# Nanobody substitutions against a Myb/SANT-like domain-containing protein

The target was a Myb/SANT-like domain-containing protein from Asteraceae.

Target sequence: MANRRGWTTDKKDLLITILQDIVINRGRGDNGSFSSGTYEAVVSKMRDKIPGISLMSKHVQNKIKRPKDKYSTAYNMLNTSGFGWNDANQCVTIVTPKILEEYLKKHPNKNYTANKLFPAYEQLKLVLRKDQAMGNMVDQL

Starting nanobody, numbered sequentially along the chain: QVQLVESGGGLVQAGGSLRLSCAASGSSFSFVIMGWYRQAPGKQRELVAAIFRSGSIQYADSVKGRFTLSRDNAKNTVYLQMNSLKPEDTAVYYCNVLSARDYWGQGTQVTVSS

Structure prediction before any mutation:
């Protein structure tokens, strides 16, 4: 409830896009988390791209939490038999609704579900997971 | 890997209209955040208008009510309809993907004479 007025889907999409480019160009911090200057760089670039954007810079770090949780849910589904990715619809798909039902009994998380649009998934994969799609290559980011 | 081609610039008298086009290739256009920027001689490049994945549009205050941004996903093209043009709108206009990377094309010149 508290975030509906300060952050739109458009602001989050821009945040993720800028964060992807920064991670590609400079990498992550030592433990796979972002360096302390990364979020300041994100805020600076967002203001450059959209002058006058209403942005509370100290809260940017918190705004990645929900996208991060959404990514983790989708990733775990994709590593489960019966789930796949649909490029045309940019979403996780399921073979049957029964598979999703059984999955949700074991994983009662509703921050993402199959057939729901997730165009930022591949961007977040690059931002958040350094050793899944590309093995253990931490210097390639 | 997105290639962007701006077109539609020209010379027009104050009060006139122009329509700029930005054709994109090499990416899924409907999932890209697009914007028009402009740069007058000796000035910094500034955002004119941006269209987000949702279809919502943000305009610079200086162009609100005069400029209209639209997107045609079937043609991979973004249009900037510029009405009630002023000499202050004279600039090279660029389209770009709103990202941290600043890849810029050649732009298209708009010149508004008084």
């Amino acid at each position: 409830m508290a975030n509906r007025r300060g952050w739109t889907t458009d602001k989050k999409d821009l945040l993720i896009t800028i964060l992807q480019d920064i991670v590609i160009n400079r990498g992550r911090g030592d433990n796979g988390s972002f360096s302390s200057g990364t979020y300041e760089a994100v805020v600076s670039k967002m203001r450059d791209k959209i002058p006058g954007i209403s942005l509370m810079s100290k809260h940017v770090q918190n705004k990645i939490k929900r996208p991060k949780d959404k990514y983790s849910t989708a990733y775990n589904m994709l590593n489960t038999s019966g789930f796949g990715w649909n490029d045309a619809n940019q979403c996780v798909t399921i073979v049957t609704p029964k598979i999703l039902e059984e999955y949700l009994k074991k994983h009662p998380n509703k921050n993402y579900t199959a057939n729901k649009l997730f165009p930022a998934y591949e961007q977040l994969k690059l931002v958040l997971r350094k050793d899944q799609a590309m093995g253990n290559m931490v210097d390639q980011l | 890997q997105v290639q962007l081609v701006e077109s539609g610039g020209g010379l027009v008298q104050a009060g006139g209209s122009l329509r700029l086009s930005c054709a994109a290739s090499g990416s899924s256009f409907s999932f890209v955040i697009m914007g028009w920027y402009r740069q007058a001689p000796g000035k910094q490049r500034e955002l004119v208008a941006a269209i987000f994945r949702s279809g919502s549009i943000q305009y610079a205050d200086s162009v609100k009510g005069r400029f209209t941004l639209s997107r045609d996903n079937a043609k991979n093209t973004v249009y900037l309809q510029m009405n009630s043009l002023k000499p202050e709108d004279t600039a090279v206009y660029y389209c770009n993907v709103l990202s941290a990377r600043d890849y810029w094309g050649q732009g298209t010149q708009v010149t508004v004479s008084s």

All structures and effects on binding described here were computed, and none was measured.

## The nonpolar contacts and flanking aspartates

The first mutant, F31N+F52N+L98I, decreased predicted affinity relative to the starting design, which served as the reference. In that design, binder Phe31 lay against target Gln90 and Pro119, Phe52 against target Asp10 and Ile50, and Leu98 against target Ile50. The mutant could not be placed reliably, so its contacts were unknown. Exchanging aromatic rings for small polar amides may have removed useful nonpolar surface.

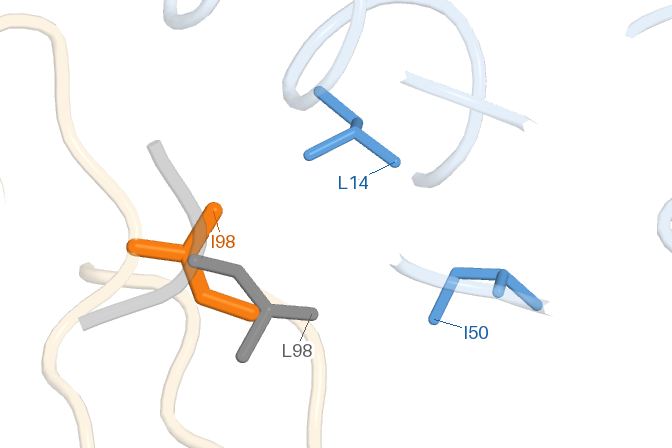
L98I laid onto the reference pose near target Leu14 and Ile50, with the old side chain gray, the new one orange and target residues blue. Each close-up shows one of several predicted models, with close polar atoms joined by dashes; only those that persist from model to model count as bonds in the text.

V97D+S99I+R101Q gave a predicted loss. In CDR3 of the reference, Val97 grazed target Lys49, Ser99 hydrogen-bonded to target Asp21 and the Lys49 region through a backbone bond, and Arg101 bonded to target Asp21 and Asn25. No dependable pose emerged. Isoleucine has no hydroxyl to offer Asp21 and glutamine no positive charge, either of which could have contributed.

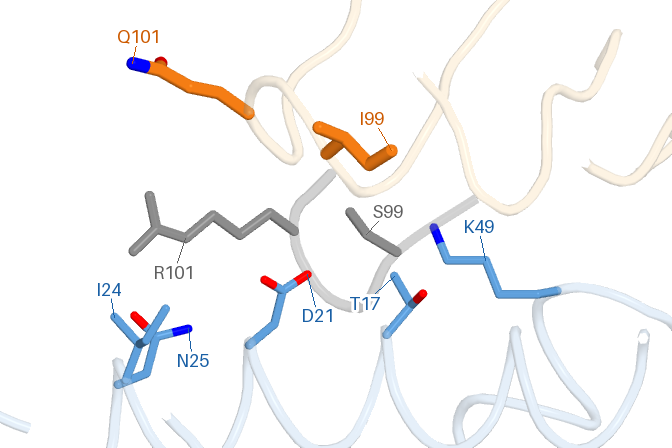
S99I and R101Q laid onto the reference pose near target Asp21, Asn25 and Lys49.

F52R+S54G+S99G was inferior by the score, and its placement was uncertain. It put a charge where the binder's Phe52 ring had met target Ile50, and deleted the serine hydroxyls that had faced target Asp10 and Asp21. Glycine may also have made both loops more flexible.

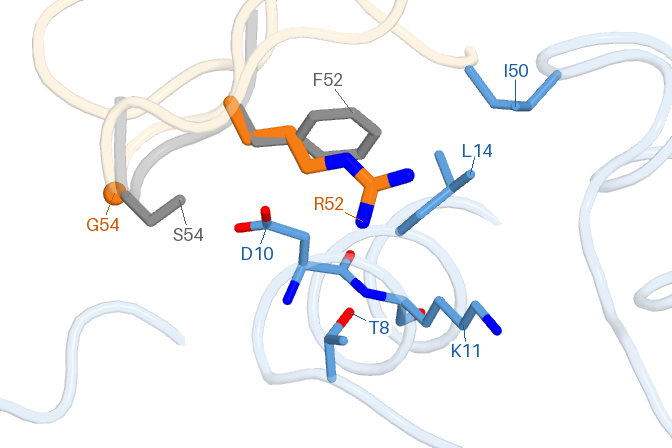
F52R and S54G laid onto the reference pose near target Asp10, Leu14 and Ile50.

Predicted affinity decreased with F52V+R53P+S99R, which also lacked a reliable pose. Binder Arg53 had formed a salt bridge with target Asp13 and a hydrogen bond with target Gln123, neither of which a proline side chain can supply. The smaller Val52 and much longer Arg99 were equally possible causes.

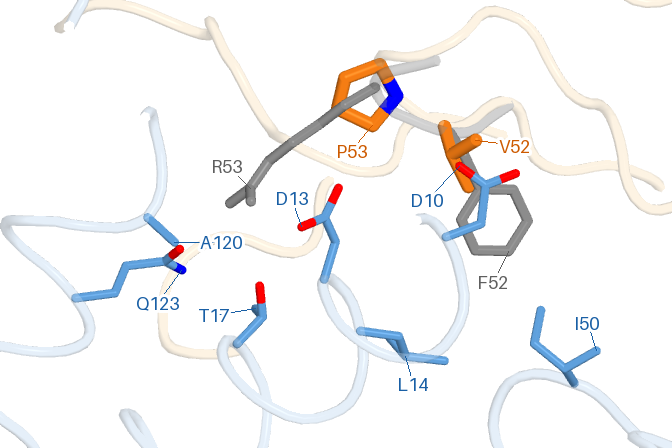
R53P and F52V laid onto the reference pose near target Asp10, Asp13, Ile50 and Gln123.

## CDR3 and the surface around target Lys49

S54I+V97L+L98K produced a predicted loss and no trustworthy model of the complex. Binder Ser54 had hydrogen-bonded to target Asp10, Val97 had lightly touched target Lys49, and Leu98 had rested on target Ile50. The substitutions plausibly mismatched both surfaces, offering a hydrocarbon to the acid and a charge to the nonpolar residue.

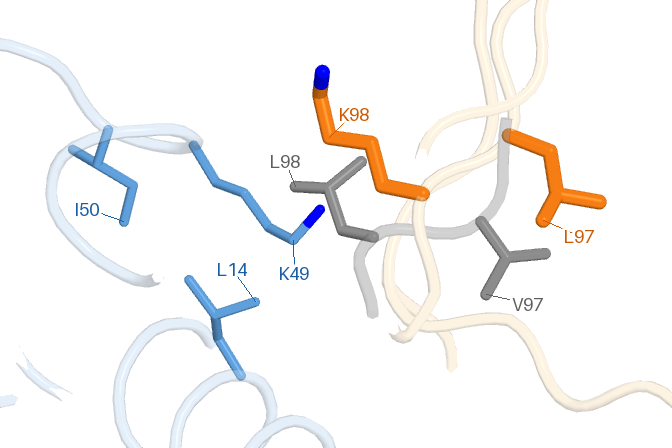
L98K and V97L near target Leu14, Lys49 and Ile50.

Q58N+L98P+A100P gave a large predicted gain and became the reference. Binder Gln58 had only brushed target Ile50 and Pro51, whereas the shorter Asn58 hydrogen-bonded to the backbone of target Lys49. Pro98 gave up the leucine's contact with target Ile50 and lay lightly against Thr17, Asp21 and Lys49. Ala100 had contacted target Ile18, Asp21 and Lys45, but Pro100 rested on Ile24.

The nanobody also shifted on the target. Its Val32 gained contact with target Asp13 and Thr17, and framework Tyr37 bonded to the backbone of target Asp48. Binder Phe31 left target Gln90 and Pro119, and Ile33 left Asp13. The prolines may have stiffened CDR3 in a shape suited to this pose, although no single substitution could be credited.

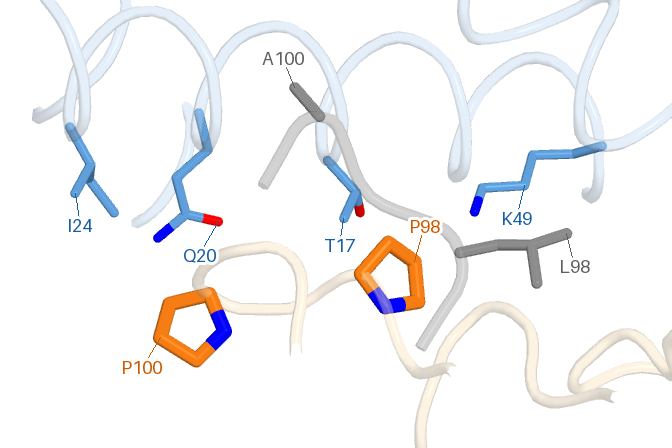
A100P and L98P near target Thr17, Gln20, Ile24 and Lys49, with the old binder laid onto the new pose.

V32Q+I33Y+S54H sharply decreased predicted affinity. Binder Gln32 hydrogen-bonded to target Thr17 but lacked the valine's contact with Leu14. Tyr33 engaged target Leu14 and Lys49 more fully than isoleucine had and bonded to the Lys49 backbone, while His54 kept the bonding to target Asp10 and added contact with Thr9. Elsewhere, binder Asp102 gained a salt bridge to target Lys45, but Tyr37 and Asn58 lost their bonds to Lys49. Those losses may have outweighed the additions, though the contacts did not clearly explain so large a decline.

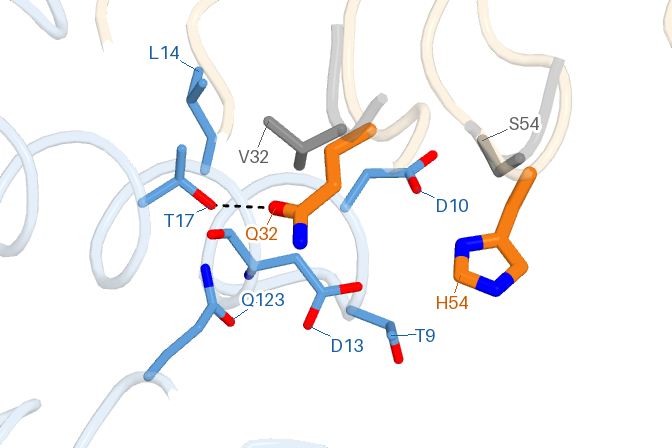
V32Q and S54H near target Asp10, Asp13, Leu14 and Thr17.

I33M+P98A+S99K was far inferior by the score. Binder Met33 settled against target Lys49 but lost isoleucine's faint contact with Leu14. Of the target residues that Pro98 and Ser99 had skimmed, Ala98 retained only Lys49 and Lys99 only Thr17, while binder Pro100 gained contact with target Gln20. These modest changes did not account for the result. Loss of proline's backbone constraint was one possible reason.

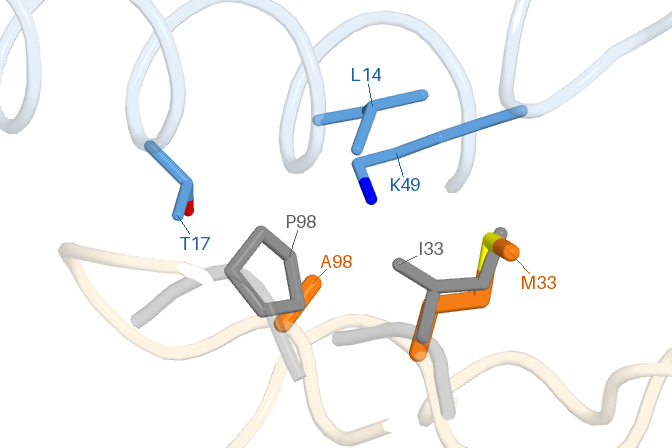
I33M and P98A near target Leu14, Thr17 and Lys49.

## CDR1 and the contacts near target Asp10 and Asp21

A large predicted loss followed F52Y+S54D+D102W, for which the binding position was unresolved. In the reference, binder Phe52 covered target Asp10, Leu14 and Ile50, and Ser54 bonded to Asp10, where an aspartate would probably be repelled. Binder Asp102 had made a backbone hydrogen bond to target Asp21 despite their like charges. Tryptophan removed that charge but added considerable bulk.

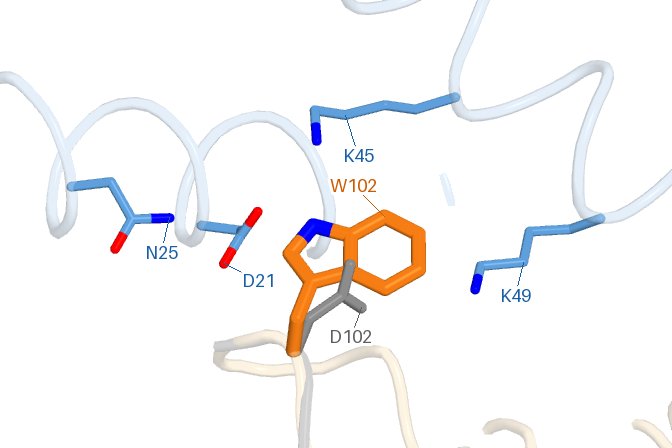
D102W laid onto the reference pose near target Asp21, Asn25, Lys45 and Lys49.

With I33V+S54N+R101H, predicted affinity decreased greatly and the model gave no firm placement. Binder Ile33 had made only slight contact with target Leu14 and Lys49, as had Arg101 with target Asp21, Ile24 and Asn25. Ser54 had the most definite interaction, its bond to target Asp10. Asparagine can also donate hydrogen bonds, but its different reach may have fitted poorly.

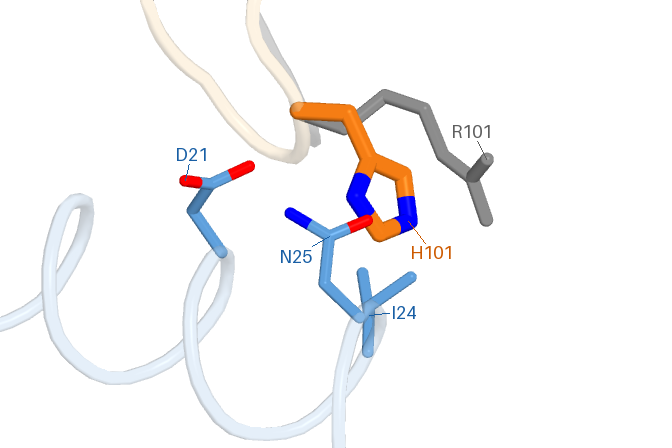
R101H laid onto the reference pose near target Asp21, Ile24 and Asn25.

F29S+V32N+N58F also gave a large predicted loss, without a credible pose. Binder Val32 had lain against target Asp13, Leu14 and Thr17, and became polar. Phenylalanine at position 58 could not reproduce an amide's bond to the target Lys49 backbone. Binder Phe29 had no consistent target contact, although it might have supported the shape of CDR1.

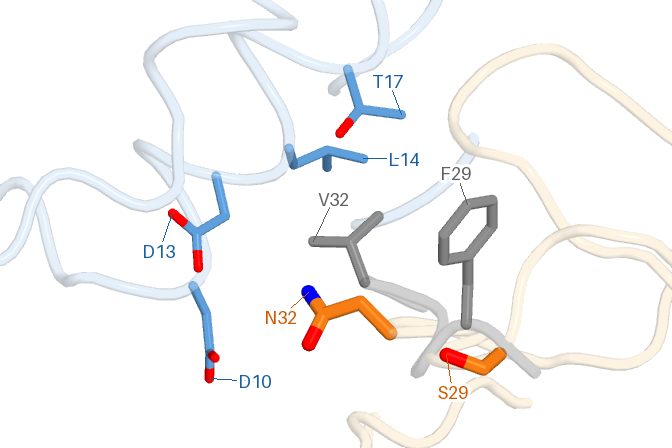
V32N and F29S laid onto the reference pose near target Asp13, Leu14 and Thr17.

I33Y+A50I+R101T increased predicted affinity and was carried forward as the reference. Binder Tyr33 turned marginal contacts with target Leu14 and Lys49 into close ones, and the binder's new Ile50 reached Lys49, which alanine had not. Thr101 sat snugly against target Asp21 and Ile24, where arginine had been loose. Binder Tyr37 gained packing and a hydrogen bond with target Asp48, and Phe52 reached Lys49. Val32 lost target Thr17, and the like-charge approach of binder Asp102 to target Asp21 disappeared.

Lysine has a long hydrocarbon stem, so enclosing it with aromatic and branched side chains offered a plausible explanation. However, I33Y had also appeared in a much inferior mutant, and its individual effect remained unknown.

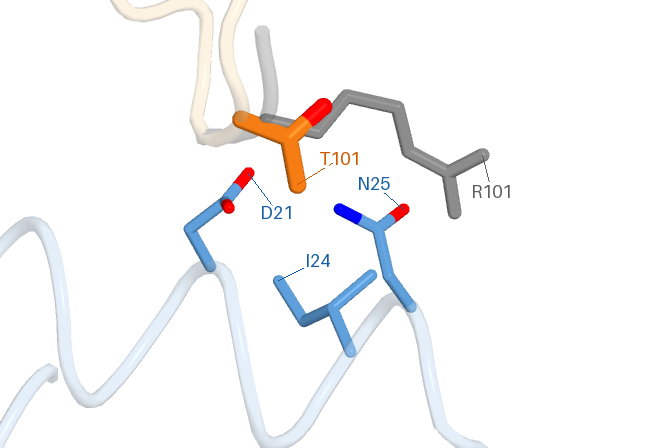
R101T near target Asp21, Ile24 and Asn25.

## CDR2 and the acidic residues of the target

V32G+F52Y+S54R was inferior by the score to this reference. Binder Gly32 lost the valine's contact with target Asp13. Tyr52 bonded to the target Lys49 backbone but no longer packed against Leu14 or Lys49. Arg54 abandoned the serine's bonds to target Asp10, lay against Thr9 and took over the Asp13 salt bridge from binder Arg53. Although Arg53 bonded to target Gln123 and binder Ser56 to Asp10, the new polar contacts apparently did not compensate for lost packing, including that of binder Pro100 with target Ile24.

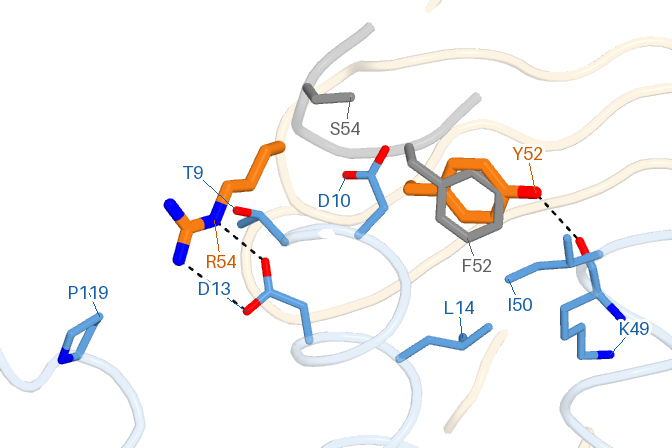
F52Y and S54R near target Asp10, Asp13, Leu14, Lys49 and Ile50.

Y33L+I50A+R53S resulted in a predicted loss. Binder Leu33 still contacted target Leu14 and Lys49, but Ala50 fell short of Lys49 and Ser53 lost the salt bridge to target Asp13. Framework Tyr37 also lost its hold on target Asp48 and Lys49. New contacts from binder Ser56, Pro98 and Thr101, to target Asp10, Lys49 and Asp21 respectively, seemed insufficient to offset this.

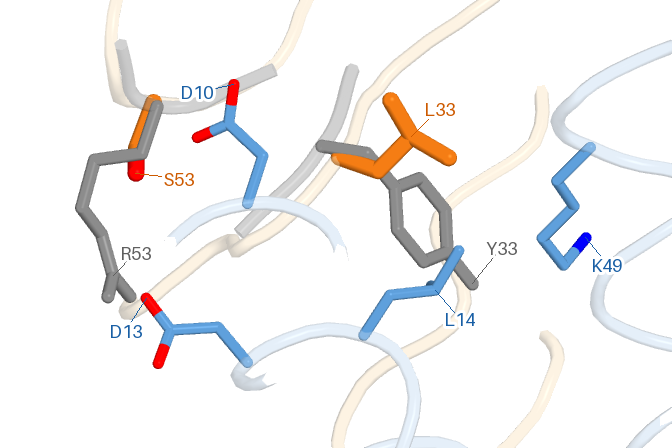
Y33L and R53S near target Asp13, Leu14 and Lys49.

Predicted affinity decreased for R53S+N58Q+T101R. Binder Ser53 only skimmed target Asp10 and Asp13, and Arg101 replaced threonine's close fit against target Asp21 and Ile24 with glancing contacts. Position 58 touched the target lightly with either amide. The missing salt bridge and looser CDR3 packing were therefore the likelier causes, but could not be separated.

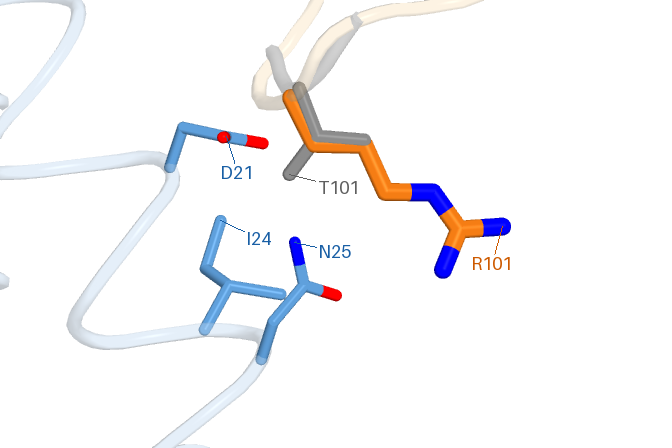
T101R near target Asp21, Ile24 and Asn25.

S54Q+S56R+D102T was far inferior by the score. Binder Arg56 formed a salt bridge with target Asp10, which serine had hardly reached, but Gln54 lay against Thr9 and Asp10 without the former hydrogen bonds. Thr102 lost both the backbone bond to target Asp21 and the salt bridge to target Lys49 that Asp102 made in this reference. The pose moved, separating binder Phe52 from Lys49 and Thr101 from Asp21 and Ile24. The added ion pair appeared a poor exchange for these anchors.

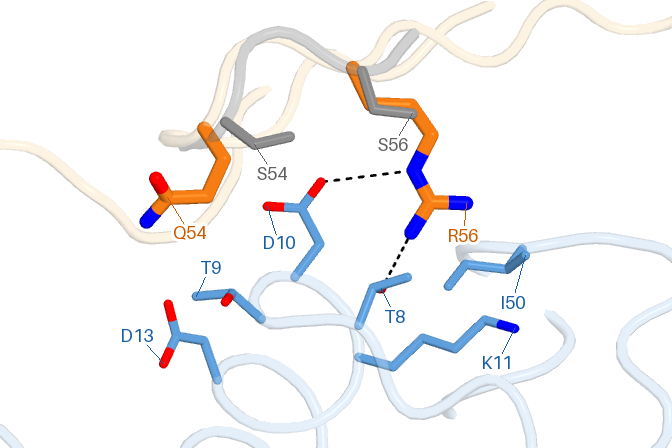
S54Q and S56R near target Thr9, Asp10 and Asp13.

F52Y+S54G+D102S gave a large predicted loss and could not be positioned with confidence. It added a hydroxyl to the binder ring that had contacted target Asp10, Leu14, Lys49 and Ile50. It also removed the Ser54 hydroxyl facing target Asp10 and the Asp102 charge facing target Lys49, probably weakening separate parts of the interface at once.

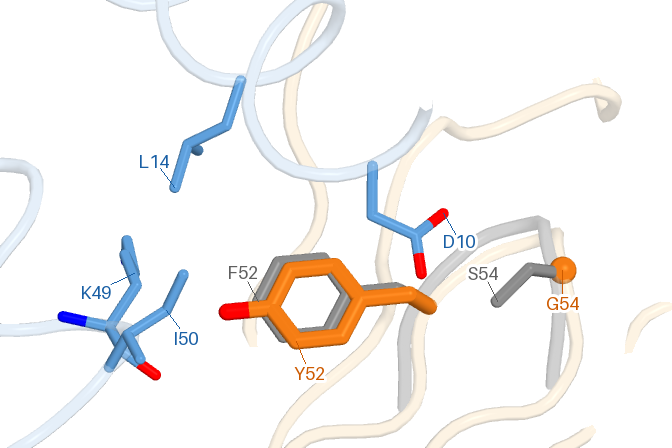
F52Y and S54G laid onto the reference pose near target Asp10, Leu14, Lys49 and Ile50.

## The interface as a whole

The best design carried I33Y+A50I+Q58N+L98P+A100P+R101T. It was far superior to the starting design by the score, and its predicted interface was of moderate confidence.

Final sequence: QVQLVESGGGLVQAGGSLRLSCAASGSSFSFVYMGWYRQAPGKQRELVAIIFRSGSINYADSVKGRFTLSRDNAKNTVYLQMNSLKPEDTAVYYCNVPSPTDYWGQGTQVTVSS

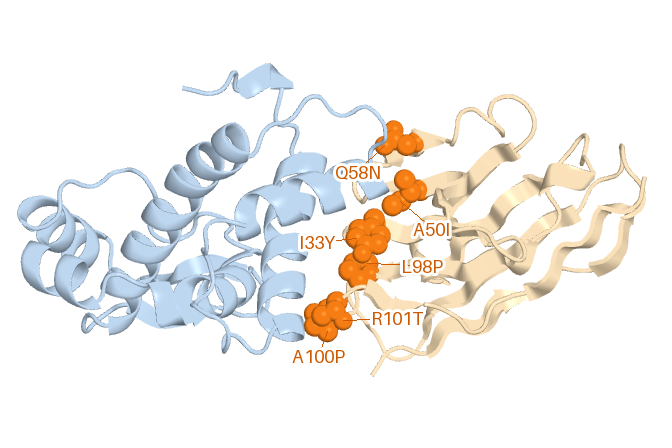
The final complex, with the target pale blue, the binder pale orange and side chains that differ from the start as orange spheres.

The predictions favored a binder that surrounded target Lys49 and covered the nearby Leu14, Ile50 and Pro51. Binder Tyr33, Ile50 and Phe52 supplied aromatic and branched surfaces around the lysine, while Tyr37 and Asn96 hydrogen-bonded to it and Asp102 paired with its charge. In the framework, Tyr37 also held target Asp48, and Leu47 rested on target Pro51.

At the target's acidic helical surface, the favored arrangement was a small hydroxyl at binder position 54 for Asp10, with arginine at 53 and valine at 32 for Asp13. In CDR3 it was compact side chains: Pro98 against target Thr17, Pro100 against Ile24, and Thr101 against Asp21 and Ile24. Binder Asn58 was retained, although its final contact was slight.

The predictions disfavored every mutant that replaced binder Val32, Phe52, Arg53, Ser54 or Asp102, as well as those that undid Pro98 or Thr101. Because substitutions always came in groups, these were patterns and not proven single-residue requirements. The main exchange to avoid was adding a hydrogen bond or salt bridge at the cost of close packing and the existing contacts with target Asp10 and Lys49.